# Reshaping a nanobody's interface with Sb8

The surface of Sb8 covered by this nanobody combines a helical face with neighboring loops. Hydrophobic side chains lie beside lysines and a glutamate on the helical part, while an adjoining loop presents an arginine, a tyrosine and acidic residues.

Sb8 sequence: MPFPTLEQLKQQCRLDEDTTVEDDLLKTYAQAAIKRAENYLNRRLYEEAVPATDPDGLVVSDDVTLAIMLTVGYWYENREAQSIPMGFKALLEPYRYIPL

Starting nanobody: QVQLQESGGGLVQAGGSLRLSCAASGSVSNLLDVDWDRQAPGKQRELVATISPDGSTNYADSVKGRFTISRDNAKNTVYLQMNSLKPEDTAVYYCNARLWSGGRFRGDYWGQGTQVTVSS

Co-folded model of the target and the binder:
Amino acid sequence: MPFPTLEQLKQQCRLDEDTTVEDDLLKTYAQAAIKRAENYLNRRLYEEAVPATDPDGLVVSDDVTLAIMLTVGYWYENREAQSIPMGFKALLEPYRYIPL
Amino acid sequence: QVQLQESGGGLVQAGGSLRLSCAASGSVSNLLDVDWDRQAPGKQRELVATISPDGSTNYADSVKGRFTISRDNAKNTVYLQMNSLKPEDTAVYYCNARLWSGGRFRGDYWGQGTQVTVSS
């Protein structure tokens, strides 16, 4: 599954598909959630293939997609929050790169 | 379709200046993080400069004070102003971008690169 689409993020946040007033906010949250996931994983996320120049990268899987969606939905409902939702780490933990 | 196009490379004398451009064209709704990388023959690709959507920048130590990255969001274009060029700056310069297109987040778009050659 690729990175979440704007439509999927609207569904996650219970927004009407016709509503565009929150598009920039959702895009900002999505970028932040992707960067938070990459920091936790210690790996850069890719949509289709890991390039030879970054062999430690990770192609986005369903678990990663879900973690991003849950995080965007959580921040949308809790705009003062500095935390991440329950289950974020659990979804990403199997994919973490821990250098030896 | 989204395309990244680098331009502005060329041959320049040491101490000279060049301005590189990275223009995103096609169905780009938001240009996000943009990086300039370079690769000299026989060397690993290295990060030169980064710019975030909010204008925050970061530079490799080897170019600090000489290179300036900037963005023009209205044109979906990022620039690298390279001053006080040295022969060691000779490389192919690539831009890499993340962006939104057609309601999708797209990562890791690369341009074809532009050659910069600095003669002594």

All structures and effects on binding were computed, not measured. Numbering runs sequentially along each chain and follows no antibody scheme.

At the start, CDR3 supplied most of the interface. Its W100 lay against target L6, K27 and A30, and its F105 against target F3 and I34, while its R98, R106 and D108 paired with target E38, E47 and R44, respectively. Each variant carried substitutions in the nanobody and was compared with the incumbent, the best design up to that point.

## CDR3 and the charged residues of Sb8

The variant combining L32T and D108Y ranked better than the starting design and became the incumbent. In CDR1, threonine rested against target Q31 as leucine had. In CDR3, position 108 gave up its salt bridge to target R44, but the tyrosine lay against target E38, R44 and Y46 and hydrogen-bonded to E38. The pose shifted, and framework D37 paired with target R44. The broader aromatic contact plausibly helped, although neither substitution was tested alone.

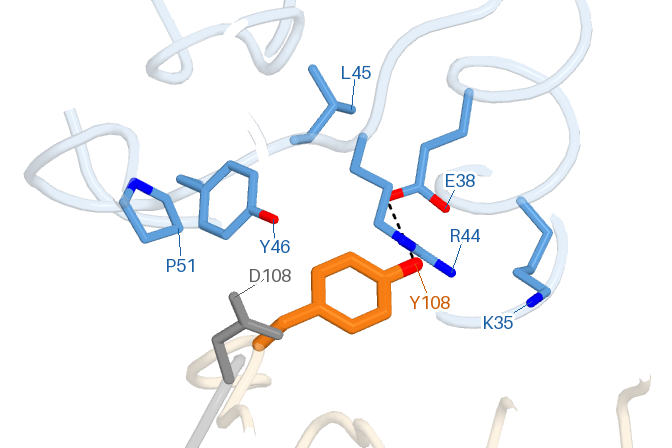
D108Y, with the old side chain in gray, the new one in orange and target residues, including E38, R44 and Y46, in blue. Here and below, any dashes link polar atoms that lie close in one sampled model; only those that persist from model to model count as bonds in the text.

R98Q, G103D and R104K together improved predicted binding and were carried forward. Q98 replaced a salt bridge to target E38 with a hydrogen bond. D103 traded a backbone hydrogen bond with target L6 for packing there and a salt bridge to target K27, despite the nearby acidic D23 of Sb8. K104 left target P2 and T5 to pair with E47. Better placement of charge may explain the joint gain.

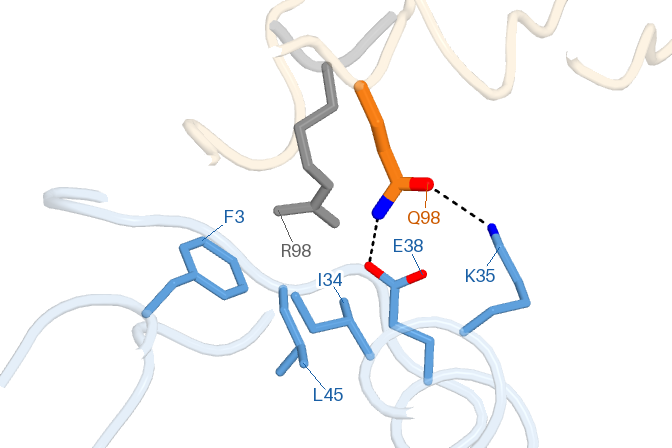
R98Q beside target F3, E38 and L45.

With T32S, G102D and F105I, the design ranked far worse. Binder T32 had touched target Q31, G102 had grazed target K27, and F105 had covered target F3 and I34. The variant could not be placed reliably, so loss of the aromatic packing is only a possible cause.

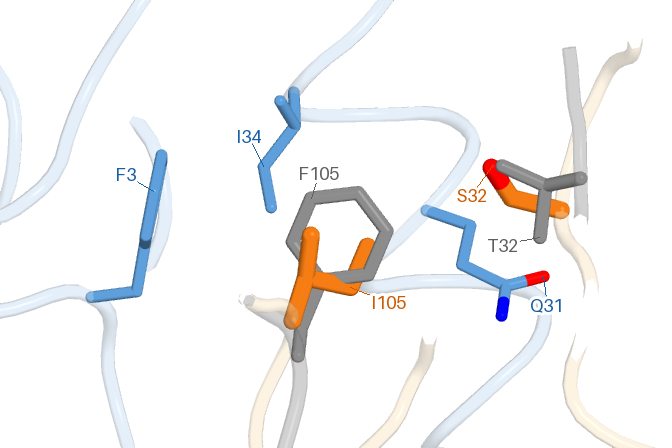
F105I and T32S with target F3, Q31 and I34.

Pairing G107K with Y108Q sharply reduced predicted binding. In a shifted pose, K107 formed a salt bridge with target E38 but also brought positive charge near target R44. Q108 kept none of the tyrosine's steady contacts. The new ion pair apparently could not offset these costs.

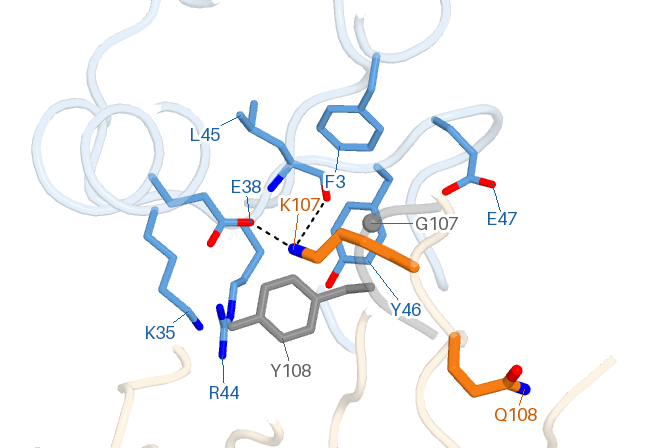
G107K and Y108Q among target F3, E38, R44 and Y46.

## The CDR3 tip and neighboring loops

P53L in CDR2, together with G102V in CDR3, underperformed by a wide margin in silico. The original residues had only brushed target Q31 and K27, respectively, and no dependable pose emerged. Contacts do not explain the loss, but replacing proline and glycine can alter the shapes available to a loop.

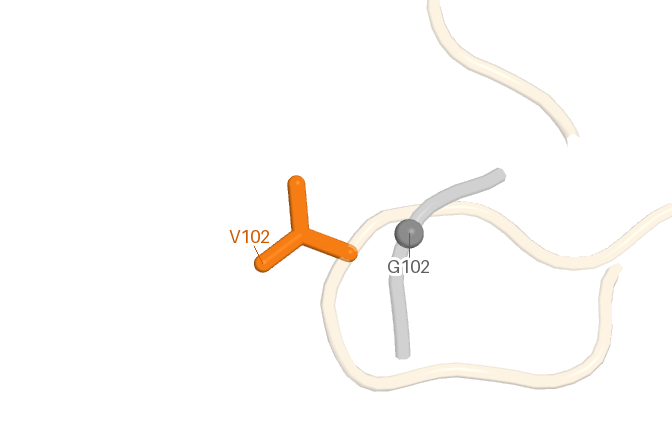
G102V, with no target residue near enough to be drawn.

A variant carrying P53T and D103S ranked far below the incumbent. Position 53 stayed at the margin of target Q31. S103 hydrogen-bonded to target E7 and the L6 backbone, but the aspartate's salt bridge to target K27 was gone, as was that between binder K104 and target E47. The new hydrogen bonds seem to have been a poor exchange.

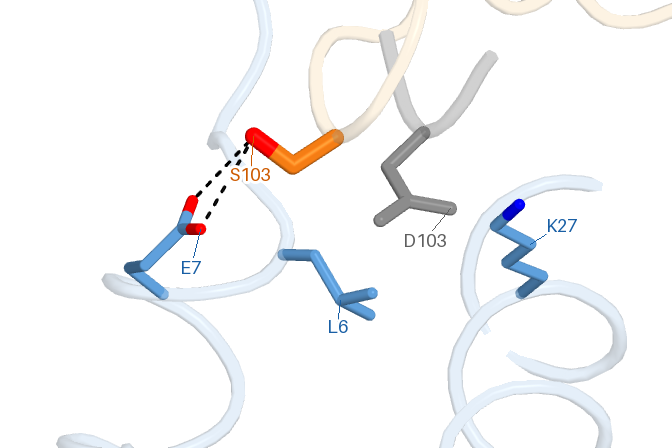
D103S near target L6, E7 and K27.

N96D and G102A lowered predicted binding steeply. Binder N96 had hydrogen-bonded to target R44, and aspartate might have offered a salt bridge, but no trustworthy pose was obtained. At position 102, even a methyl group could have disfavored a turn that glycine allows.

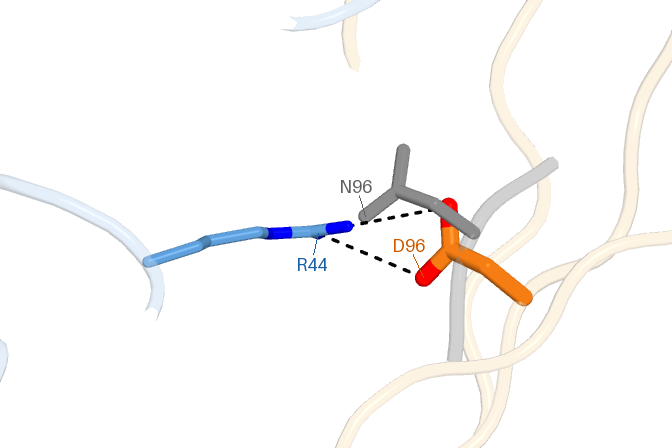
N96D next to target R44.

The T32V and F105S variant ranked much worse, and its placement was uncertain. Valine is about the size of threonine, whereas serine removes the entire ring that had covered target F3 and I34. Uncovering that hydrophobic patch is the likelier cause.

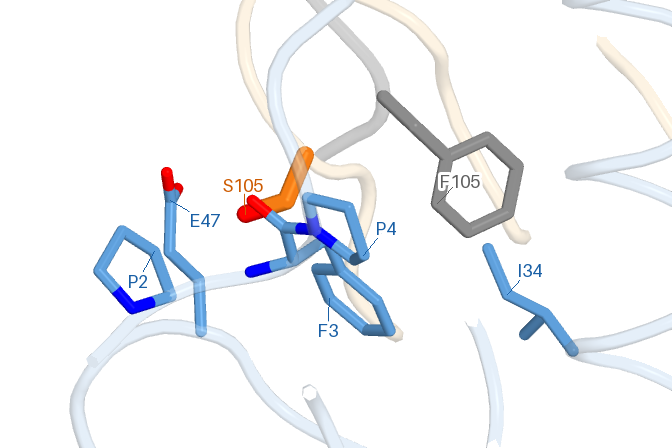
F105S, overlaid on the incumbent's pose, with target F3, P4 and I34.

## Around target R44, Y46 and E47

D35N with Y108F greatly reduced predicted binding. Both look conservative, yet one removed the charge that had paired with target R44, and the other removed the hydroxyl from a tyrosine that had hydrogen-bonded to target K35. Either could have mattered, and there was no reliable pose to inspect.

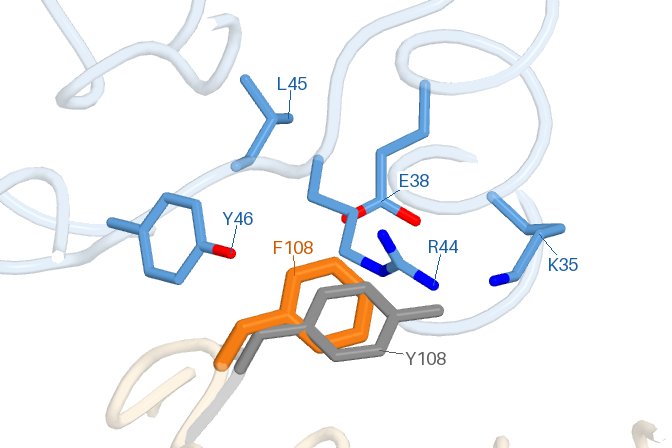
Y108F, overlaid on the incumbent's pose, with target K35, E38, R44 and Y46.

Combining K104R and Y108K produced a far lower-ranking design, with no well-defined binding mode. Arginine preserved the charge that had faced target E47. Lysine, however, replaced a broad ring with a flexible cation near target K35 and R44, which may have cost packing and added repulsion.

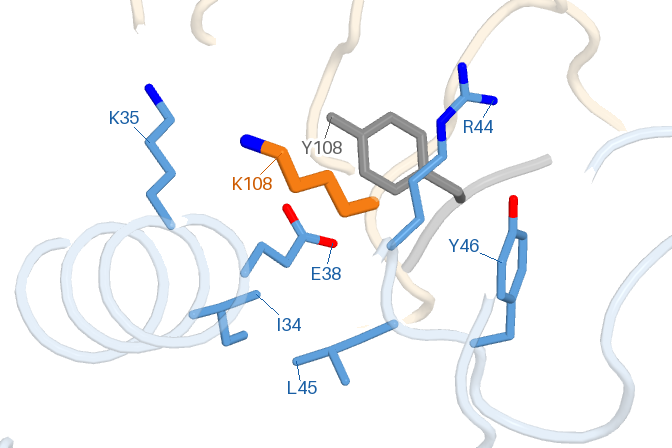
Y108K amid target K35, E38, R44 and Y46.

K104R with Y108E underperformed heavily in silico and again left the pose unresolved. Glutamate could complement target R44, but would also lie near target E38. That both charges fared poorly at position 108 suggests a need for the tyrosine, although K104R accompanied both.

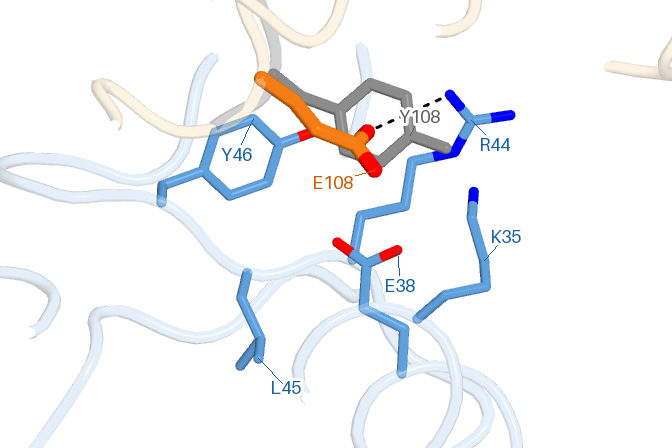
Y108E with target K35, E38 and R44.

## Along CDR3 and the acidic residues of CDR1

G102M and F105W together ranked far worse, and the complex could not be modelled with any certainty. Tryptophan kept an aromatic ring at position 105 but may have been too large for the site on target F3 and I34. Alternatively, methionine may have disturbed the loop where glycine had skimmed target K27.

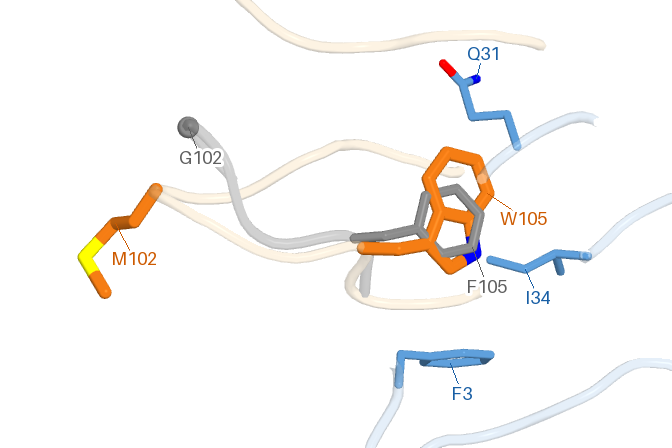
F105W and G102M with target F3, Q31 and I34.

L99F and Y109H outperformed the incumbent in silico, and both were kept. Position 99 had no persistent target contact before or after, and position 109 lost a faint touch on target E47. Elsewhere, binder W100 regained packing against target A30, while binder T32 left target Q31. These contacts do not clearly explain the gain, which may reflect an indirect effect on CDR3 shape.

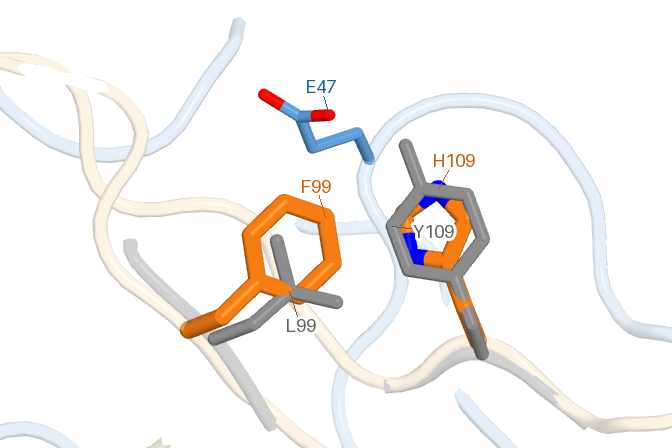
Y109H and L99F, shown with target E47.

For D35R with K104R, predicted binding was much reduced. R104 formed a salt bridge with target E47, which the lysine had by then only grazed, and lay against target T5. In CDR1, however, the charge reversal replaced a salt bridge to target R44 with two arginines close together. That repulsion probably outweighed the added contacts.

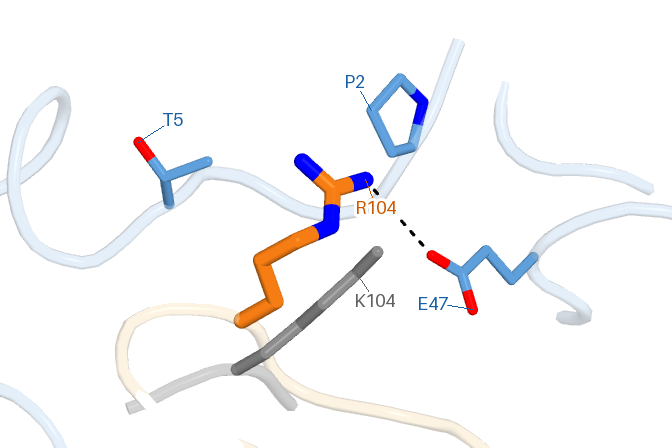
K104R beside target P2, T5 and E47.

The combination of D33G, G102L and D103N ranked far worse. Glycine at position 33 gave up packing and a salt bridge with target K35, while L102 retained the backbone hydrogen bond to target K27. N103 hydrogen-bonded to the backbone of target L6 but had no charge to pair with K27. Losing the partners of both target lysines offers a plausible explanation, though the loss of G102 may also have contributed.

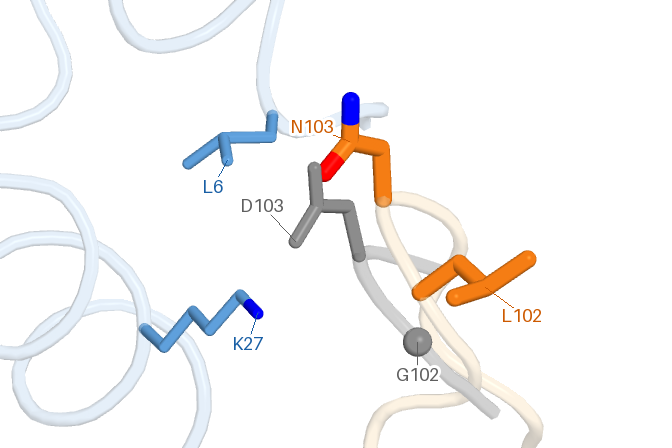
D103N and G102L near target L6 and K27.

## The base of CDR3, opposite target E38 and R44

Q98R and G107A underperformed markedly in silico. Arginine restored the salt bridge to target E38, but placed positive charge close to target R44. Alanine pressed against target F3, which glycine had scarcely reached, and the pose shifted, with binder W100 losing its hydrogen bond to target Q31. A neutral donor may suit position 98 better because it can engage E38 without repelling R44.

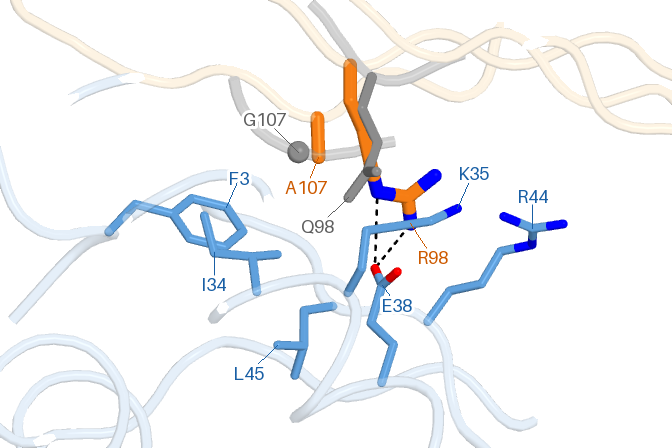
Q98R and G107A among target F3, E38 and R44.

With P53L and Y108A, predicted binding dropped sharply. Position 53 remained at the edge of target Q31. Alanine kept contact with target R44 and Y46 and the backbone hydrogen bond to L45, but lost the hydrogen bond to target K35 and the packing against E38. The reach of the tyrosine therefore seemed important, although P53L could share the blame.

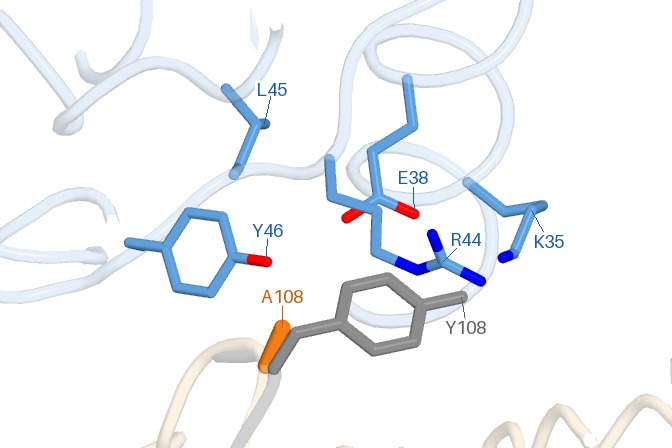
Y108A with target K35, E38, R44, L45 and Y46.

A variant bearing Q98R, W100I and Y108E ranked much lower and yielded no credible pose. It replaced the neutral partner of target E38 and removed two rings: the tryptophan that had lain on target K27 and A30 and hydrogen-bonded to Q31, and the tyrosine that had spanned target E38, R44 and Y46. Lost aromatic packing is a reasonable suspect, but the three effects cannot be separated.

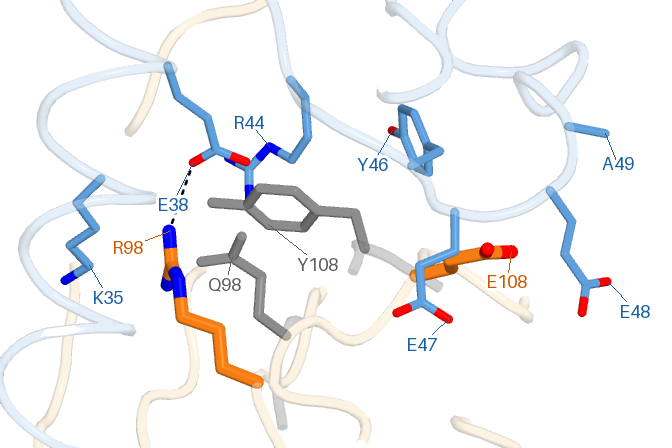
Y108E and Q98R with target K35, E38, R44 and Y46.

N96E with Y108W reduced predicted binding, though less severely than the other rejected variants. E96 turned a hydrogen bond to target R44 into a salt bridge, while framework D37 lost its own bridge to that arginine. W108 stayed against target R44 and Y46 and hydrogen-bonded to E38, but lacked the tyrosine's bonds to target K35 and L45. A ring with a hydrogen-bond donor may thus have served as a partial substitute for tyrosine.

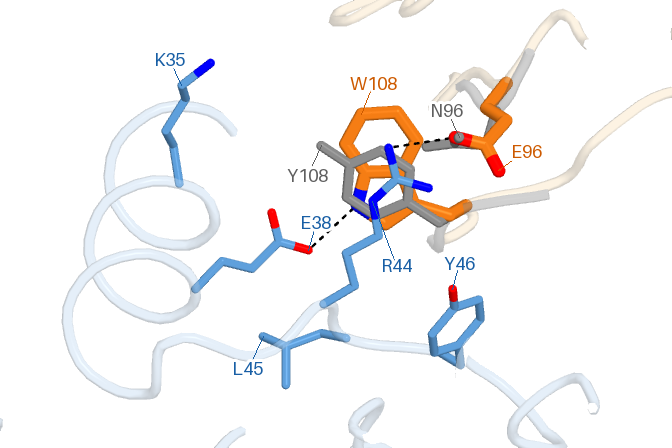
Y108W and N96E beside target E38, R44 and Y46.

## The whole interface

The best design overall was the incumbent established by L99F and Y109H, which also carried L32T, R98Q, G103D, R104K and D108Y. It ranked far better than the starting nanobody, and its interface was predicted with confidence.

Final nanobody: QVQLQESGGGLVQAGGSLRLSCAASGSVSNLTDVDWDRQAPGKQRELVATISPDGSTNYADSVKGRFTISRDNAKNTVYLQMNSLKPEDTAVYYCNAQFWSGDKFRGYHWGQGTQVTVSS

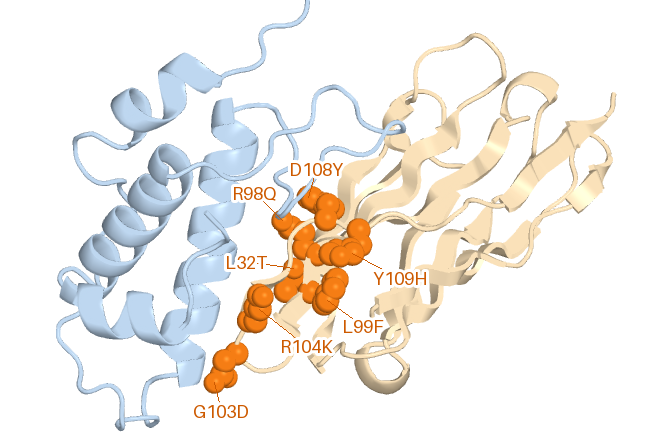
The final complex, with Sb8 in pale blue, the nanobody in pale orange and the side chains that differ from the start as orange spheres.

Against Sb8, the predictions favor three aromatic side chains in CDR3: W100 on target K27 and A30, F105 on target F3 and I34, and Y108 across target E38, R44 and Y46, with a hydrogen bond to K35. They also favor acidic partners for the target's basic residues, with binder D103 facing K27, binder D33 facing K35, and binder D35 and D37 facing R44. Neutral amides at binder positions 96 and 98 hydrogen-bond to target R44 and E38, and binder R106 pairs with target E47. Framework R45, Y94 and W110 extend the interface over target Y46, T53 and D54.

The predictions disfavor removing those rings or acidic charges, adding positive charge near target R44, and replacing binder P53, G102 or G107, which may matter more for loop shape than for contact. Because every variant combined substitutions, these preferences are inferred from patterns across variants. Taken together, they point to a binder with well-fitted aromatic side chains, acidic groups opposite the target's lysines and arginine, and its CDR3 glycines left in place.